# Substitutions in a minibinder against bacterial peptide deformylase

A methionine on a helix of bacterial peptide deformylase lies against three side chains of the starting design, a 69-residue minibinder. The enzyme removes the formyl group from newly made proteins. All structures and outcomes here come from a prediction model, and real binding may differ.

Target: MAVRPIVLYGDPVLREKAKPVEKIDQAVKNLVADMTATLKNAKGLGLAAPQVGEPVRIFILDLSAVDLTESVRVFINPEIMETSGEVVLEEGCLSFPGIYQKINRPERVKMKATGLDGKSFTVYAGGMLARAMLHEFDHLEGKLFIDYFSPVSRALLKGKLKRLAAAL

Starting design: SELNEELDEEDKKLLREASRIFKKMRKDKGVTEKEIQKAVKKFLKQAKTPAVKIRIEAMAWYYLKDPDQ

That methionine is target Met128, touched by binder Leu3, Ile54 and Ala58. On the target it has as neighbors a strand carrying Tyr124 and a loop with two acids, Asp67 and Glu70. Each mutant is made from, and compared with, the best design so far, called the parent. Substitutions always refer to the binder.

## 1. L3M/K12E/I54L/A58G

L3M/K12E/I54L/A58G is a far poorer predicted binder than the parent and has no reliable pose. It changes all three binder contacts with target Met128, along with Lys12, which rests on target Leu68. Glycine may also loosen helix 3, but the four effects cannot be separated.

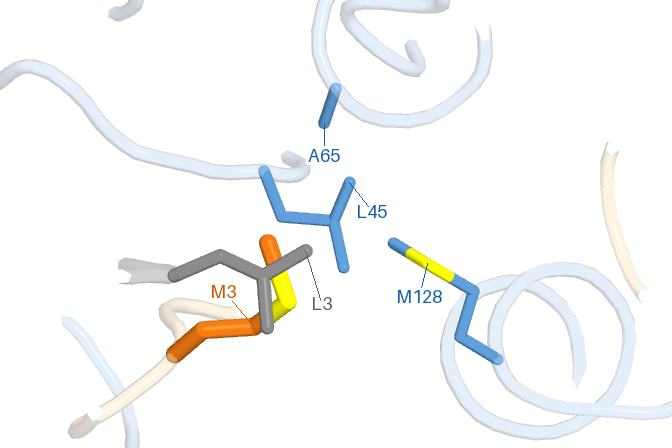
L3M near target Leu45, Ala65 and Met128, with the old side chain gray, the new one orange and target residues blue. The close-ups each come from a single predicted structure, whose polar contacts are dashed; the text counts only contacts that most of the models share.

## 2. R55Q/M59I

R55Q/M59I scores below the parent, and its placement is uncertain. In the parent's helix 3, Arg55 hydrogen bonds to the backbone of target Ala65 and touches Val66, while Met59 lies against target Asp67. Glutamine may be too short for that bond, and branched isoleucine may fit less easily than flexible methionine.

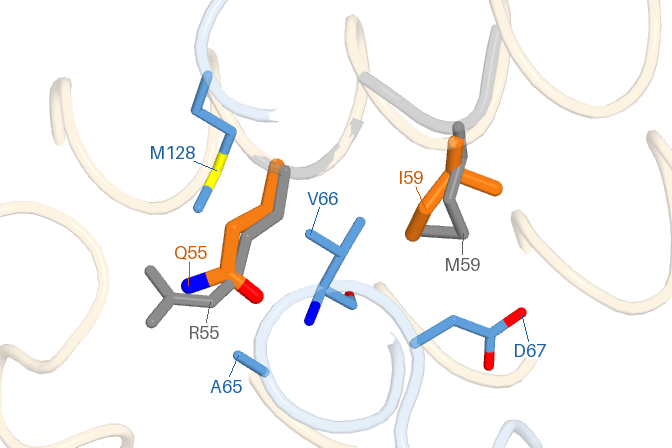
R55Q/M59I laid onto the parent's pose, with target Ala65, Val66, Asp67 and Met128.

## 3. L3V/R16A/W61M/D68W

With L3V/R16A/W61M/D68W, predicted affinity is much lower and no clear pose emerges. Binder Trp61 covers target Arg108 and Tyr124 to Gly126, a surface that methionine probably fills less well than a flat ring. Valine also shortens the side chain touching target Met128. Binder Arg16 and Asp68 have little or no contact to lose.

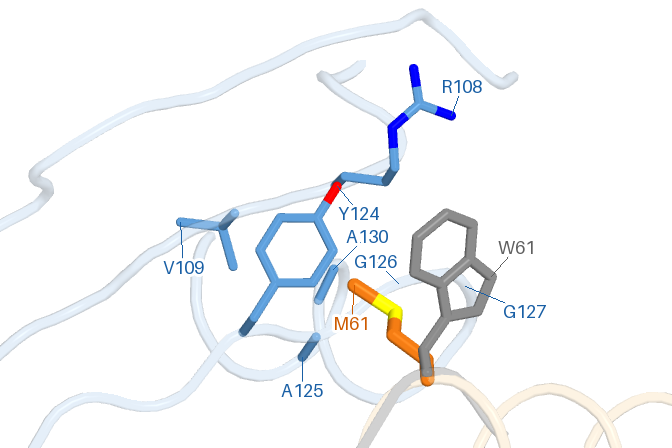
W61M laid onto the parent's pose, with target Arg108 and Tyr124 to Gly127.

## 4. K23R/Y62H

K23R/Y62H is much less likely to bind, by the model, which cannot place it with confidence. Binder Lys23 pairs with target Asp67 and Glu70 and hydrogen bonds to Thr69, and arginine keeps its charge. The likelier cost is binder Tyr62, which contacts target Leu63, Val123 and Leu129 and hydrogen bonds to Arg73. Histidine is shorter and more polar.

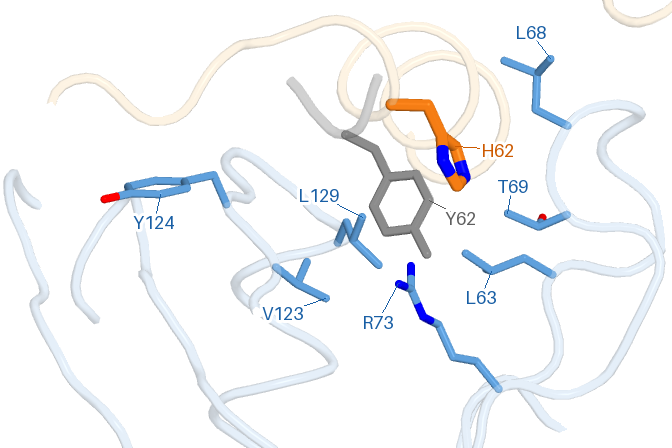
Y62H with target Leu63, Arg73, Val123 and Leu129.

## 5. A58P/Y62D/Y63M/D68E

A58P/Y62D/Y63M/D68E scores far below the parent, without a dependable pose. Proline can disrupt helix 3 where it meets target Met128 and Leu129, and aspartate brings charge to the hydrophobic site of binder Tyr62. Methionine cannot reproduce the hydrogen bonds from binder Tyr63 to target Asp67 and Glu70. Any of these could contribute.

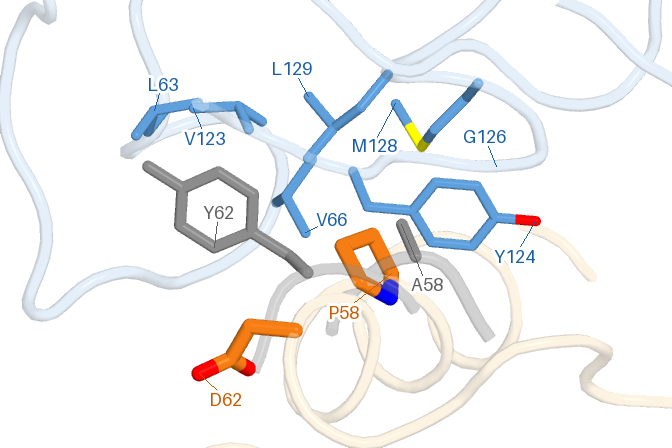
A58P/Y62D laid onto the parent's pose, with target Leu63, Val123, Met128 and Leu129.

## 6. S19H/M59I/K65I/D68E

For S19H/M59I/K65I/D68E, predicted affinity is much lower and the pose is unresolved. Binder Ser19 in helix 1 hydrogen bonds to target Asp67, and Met59 touches the same acid, so bulkier or branched replacements may crowd it. Binder Lys65, which lies on target Tyr124, changes too.

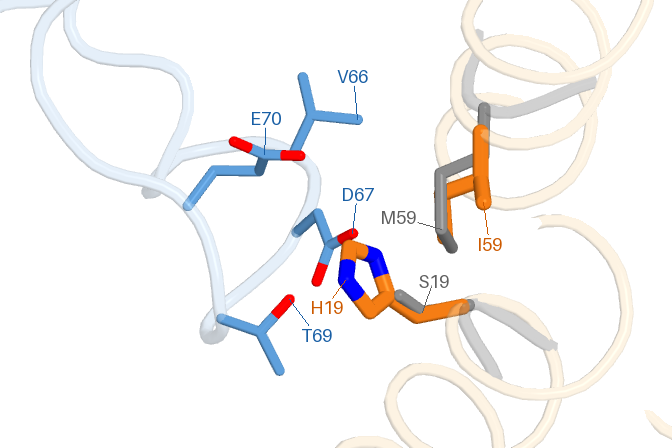
S19H/M59I laid onto the parent's pose, with target Val66, Asp67, Thr69 and Glu70.

## 7. E2D/A58Q

E2D/A58Q is a poorer predicted binder, with no trustworthy pose. Binder Glu2 has no lasting contact in this parent, so suspicion falls on position 58. Alanine there sits against target Met128 and Leu129, where a longer, polar glutamine may not fit.

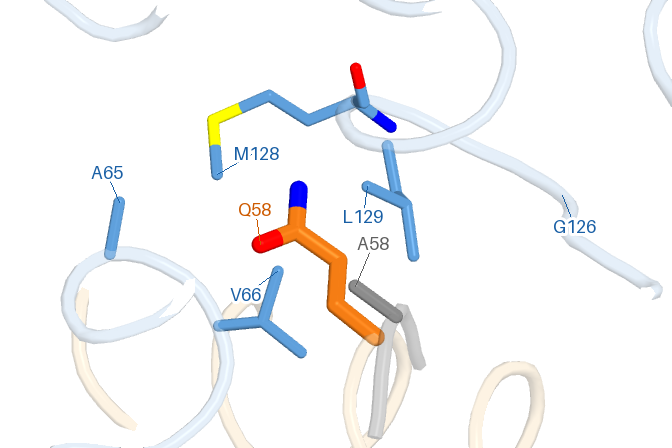
A58Q with target Val66, Met128 and Leu129.

## 8. K23Y/R55A/A58E/Y63G

By the model, K23Y/R55A/A58E/Y63G is far less likely to bind and has no settled position. It removes both binder side chains that bond to the target's Asp67 and Glu70 together, as well as the arginine that reaches the Ala65 backbone. It also puts an acid beside hydrophobic target Met128 and Leu129.

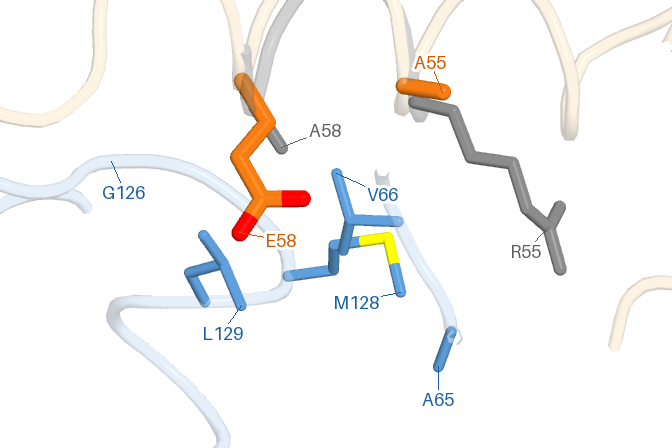
A58E/R55A laid onto the parent's pose, with target Ala65, Val66, Met128 and Leu129.

## 9. Y62K/K65E/P67T

Y62K/K65E/P67T scores below the parent and shifts the pose. Binder Lys62 only grazes target Thr69, leaving the tyrosine's hydrophobic site. Binder Glu65 trades contact with target Tyr124 for a salt bridge to Arg73, and binder Thr67 lacks the proline's contacts with target Lys110 and Tyr124. Binder Lys23 loses target Asp67 and Thr69. The new charge pairs, including binder Glu6 with target Lys43, apparently do not compensate.

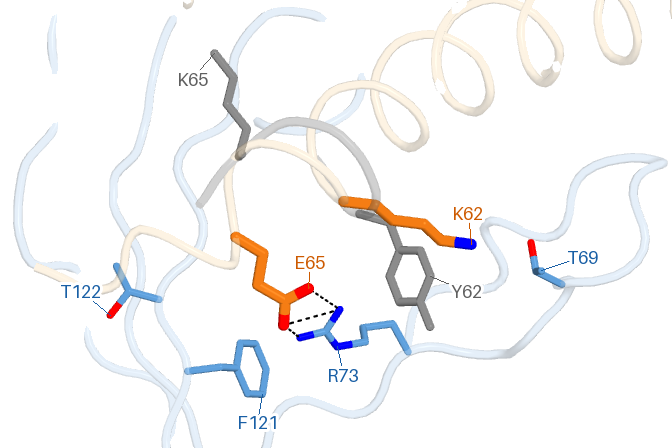
Y62K/K65E with the parent laid onto the new pose, near target Thr69 and Arg73.

## 10. S1T/Y63N/P67I

S1T/Y63N/P67I is a much poorer predicted binder that the model cannot dock reliably. Binder Ser1 only brushes the target in this parent. Asparagine may fall short of the target acids reached by binder Tyr63, and isoleucine replaces the proline resting on target Lys110 and Tyr124.

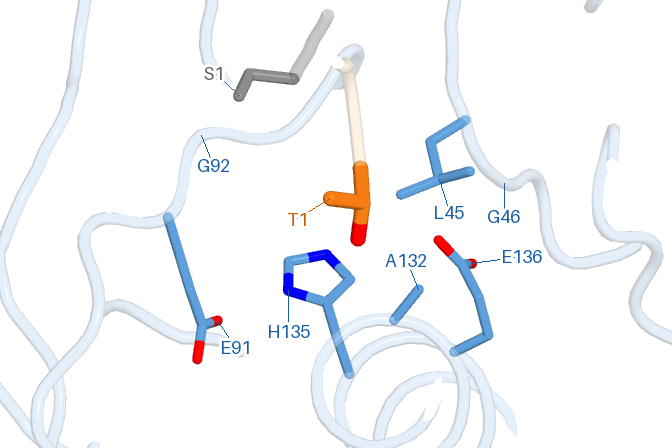
S1T laid onto the parent's pose, with target Leu45, Gly46, Gly92 and Glu136.

## 11. R16M/Y63L/D68A

Predicted affinity is lower for R16M/Y63L/D68A. Binder Met16 settles against target Leu68, which arginine hardly reached, and binder Ala68 stays clear of the target. Binder Leu63, however, makes only slight contact with target Asp67 and Glu70. Losing the tyrosine's hydrogen bonds plausibly outweighs the added hydrophobic contact.

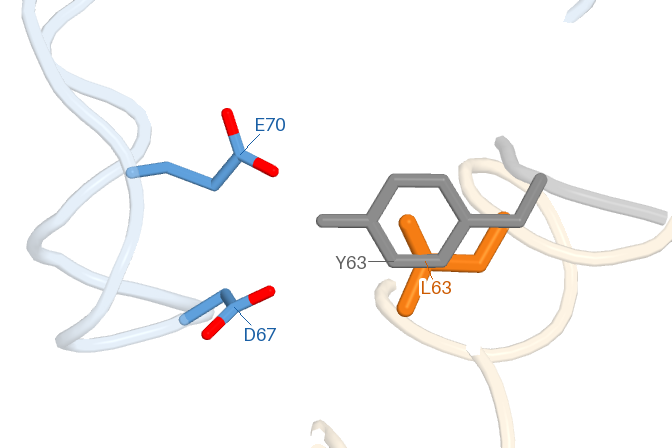
Y63L with target Asp67 and Glu70.

## 12. N4M/R16Y/W61F/Y63R

N4M/R16Y/W61F/Y63R is a better predicted binder and becomes the parent. Binder Met4 reaches target Glu90, Glu91 and Tyr100, where asparagine had no lasting contact, and Tyr16 lies on target Leu68 and Thr69. Binder Phe61 covers the same residues as tryptophan. Binder Arg63 exchanges the tyrosine's bonds to the acids for contact and a backbone hydrogen bond with target Tyr124. The added packing may explain the gain, though no substitution is isolated.

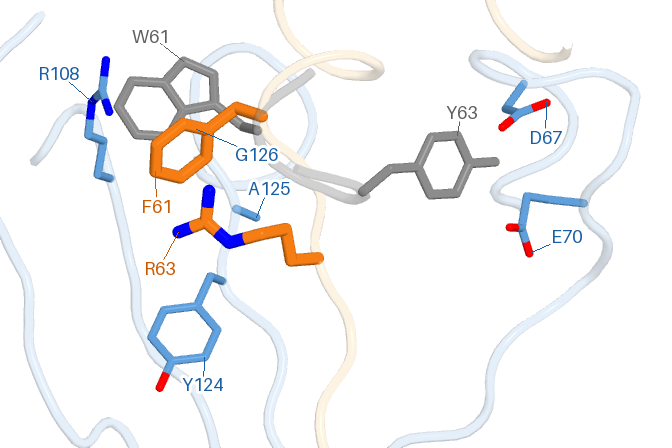
W61F/Y63R with target Asp67, Glu70, Arg108 and Tyr124.

## 13. S1A/Y62I/L64R/K65V

S1A/Y62I/L64R/K65V scores far below the new parent and has no convincing pose. Binder Ser1 now hydrogen bonds to target Leu45, Gly46 and Glu136, and alanine lacks its hydroxyl. Isoleucine removes the ring of binder Tyr62 and its bond to target Arg73. Binder Leu64 also touches that arginine, so L64R may bring like charges together. Binder Lys65 bonds to target Thr122 through backbone atoms, which valine retains.

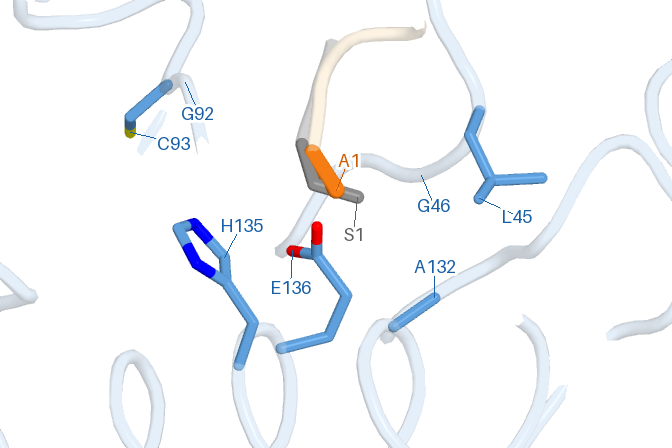
S1A with target Leu45, Gly46, His135 and Glu136.

## 14. E2Y/L3K/P67A

E2Y/L3K/P67A is less likely to bind, by the model. Binder Glu2 hydrogen bonds to target Gly92 and Tyr100 and touches Cys93 and Leu94, whereas tyrosine bonds to the Leu45 backbone and lies on Glu91 and Gly92. Binder Lys3 gives up the leucine's packing against target Gly44, Leu45 and Ala65, and Ser1 loses Leu45 and His135. A poorer fit of the N-terminus may outweigh the new backbone bond from binder Ala67 to target Ser120.

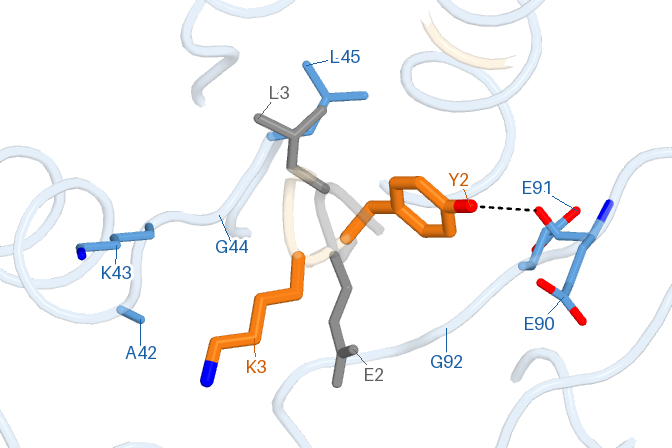
E2Y/L3K with target Lys43, Gly44, Leu45, Glu91 and Gly92.

## 15. E2G/D66N

E2G/D66N scores above the parent and is carried forward, in a shifted pose. Binder Gly2 sheds the glutamate's side-chain contacts but hydrogen bonds to the backbones of both target Leu45 and Gly92. Binder Met4 gains a backbone bond to target Lys43 and contact with Leu45 and Asp62, although Ser1 loses some bonds. Binder Asn66 bonds to the backbone of target Tyr124, where aspartate only skimmed Ser120. Glycine's flexibility and asparagine's hydrogen-donating amide could both help.

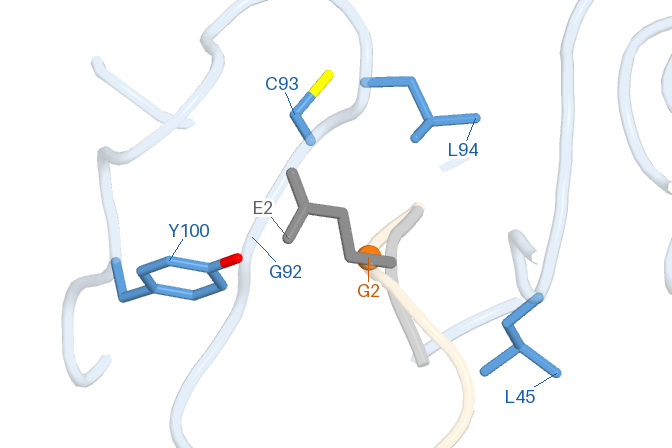
E2G with target Leu45, Gly92, Leu94 and Tyr100.

## 16. M4Y/R55F/R63K

M4Y/R55F/R63K has much lower predicted affinity and no well-defined pose. Binder Met4 fits against target Gly44, Leu45, Asp62 and Ala65, where a rigid ring may clash. Phenylalanine cannot make the bond from binder Arg55 to the target Ala65 backbone. Binder Arg63 forms salt bridges with target Asp67 and Glu70 in this parent, and lysine may not span both.

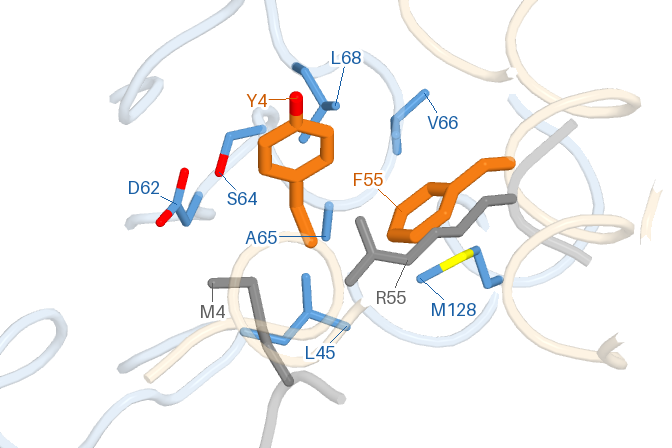
M4Y/R55F laid onto the parent's pose, with target Leu45, Asp62, Ala65 and Met128.

## 17. R26Q/A39E/I54K

R26Q/A39E/I54K is more likely to bind, by the model, and replaces the parent. Binder positions 26 and 39 remain off the interface, and Lys54 largely withdraws from target Met128, which isoleucine touched. Binder Arg55 gains contact with that methionine, Ala58 meets target Val66, and Ser19 hydrogen bonds to target Thr69. The substituted residues' own contacts do not explain the gain.

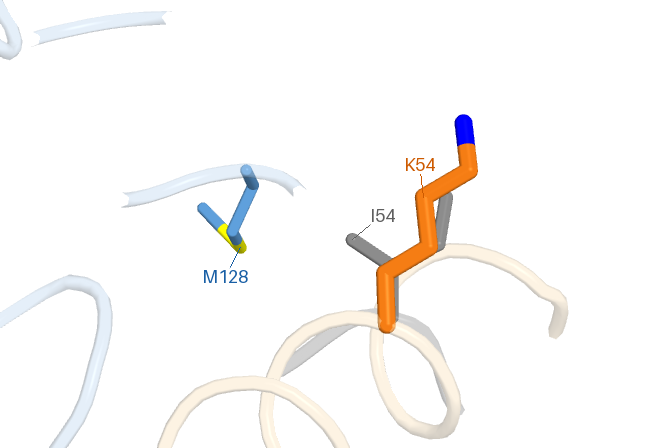
I54K with target Met128.

## 18. F61W/R63K/N66D

F61W/R63K/N66D is a far poorer predicted binder, and its pose moves. Binder Trp61 leaves target Tyr124 and Ala125 for Gly127, while Lys63 keeps the salt bridge to target Asp67 but not Glu70. Binder Asp66 pairs with target Lys110 and loses the bond to the Tyr124 backbone. Binder Ser1 and Gly2 also lose backbone bonds, so the shift may spread the cost to the N-terminus.

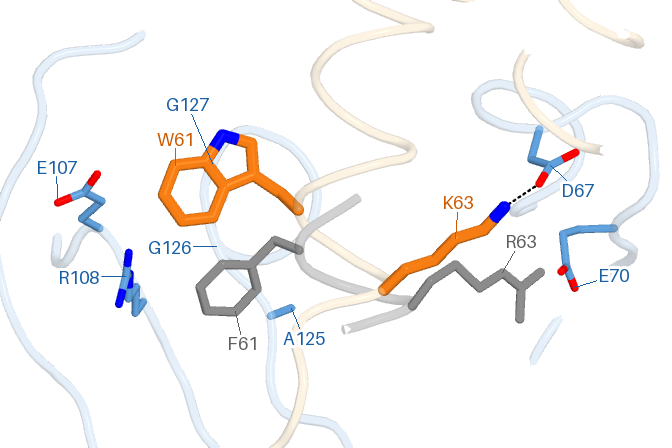
F61W/R63K with target Asp67, Glu70, Arg108 and Gly126.

## 19. E35D/F61W

E35D/F61W scores below the parent. Binder position 35 in helix 2 stays away from the target, and Trp61 touches the same target residues as phenylalanine: Arg108, Tyr124, Ala125 and Gly126. The contacts do not account for the drop. The smaller ring may fit better, but aspartate could also weaken its helix.

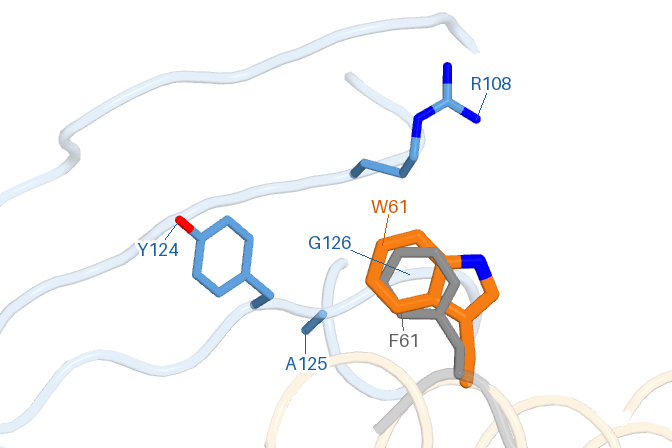
F61W with target Arg108, Tyr124, Ala125 and Gly126.

## What the target wants from a binder

The best design is mutant 17, which carries E2G/N4M/R16Y/R26Q/A39E/I54K/W61F/Y63R/D66N. It is a far better predicted binder than the starting design, with a confidently modelled interface.

Final design: SGLMEELDEEDKKLLYEASRIFKKMQKDKGVTEKEIQKEVKKFLKQAKTPAVKKRIEAMAFYRLKNPDQ

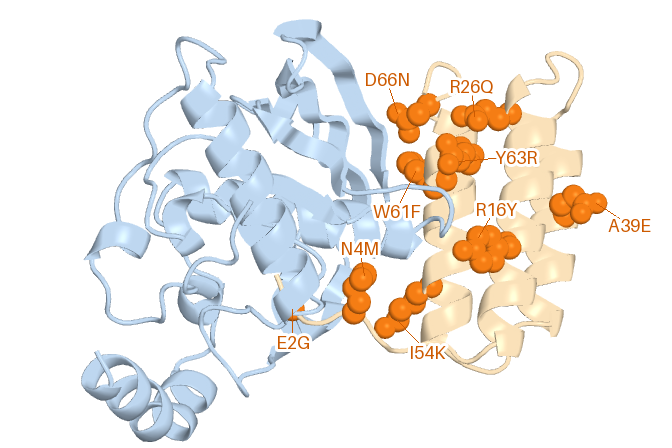
The final complex, with the target pale blue, the binder pale orange and side chains that differ from the start as orange spheres.

Since every mutant combines substitutions, preferences at single positions are inferences. The predictions favor an interface carried by binder helix 3. Position 61 suits an aromatic ring, probably phenylalanine, over target Arg108 and Tyr124 to Gly126. Position 62 suits tyrosine, which touches target Val123 and Leu129 and bonds to Arg73. Alanine fits at 58 and methionine at 59, both beside target Val66. Arginine at 55 and asparagine at 66 supply hydrogen bonds to the target backbone.

At the target's acidic loop, the predictions favor binder Arg63 against Asp67 and Glu70, polar Ser19 and Lys23 beside Thr69, and tyrosine at 16 over Leu68. At the binder's N-terminus, they favor small Ser1 and Gly2, whose backbones bond to target Leu45, Gly46, Gly92 and Leu94, followed by a flexible methionine at 4.

The predictions argue against replacing binder Tyr62 or Arg55, putting glycine, proline or a long polar residue at 58, and placing a short or nonpolar side chain at 63. Even lysine at 63 appears only in poorer predicted binders, and new salt bridges are not enough when existing packing and backbone bonds are lost.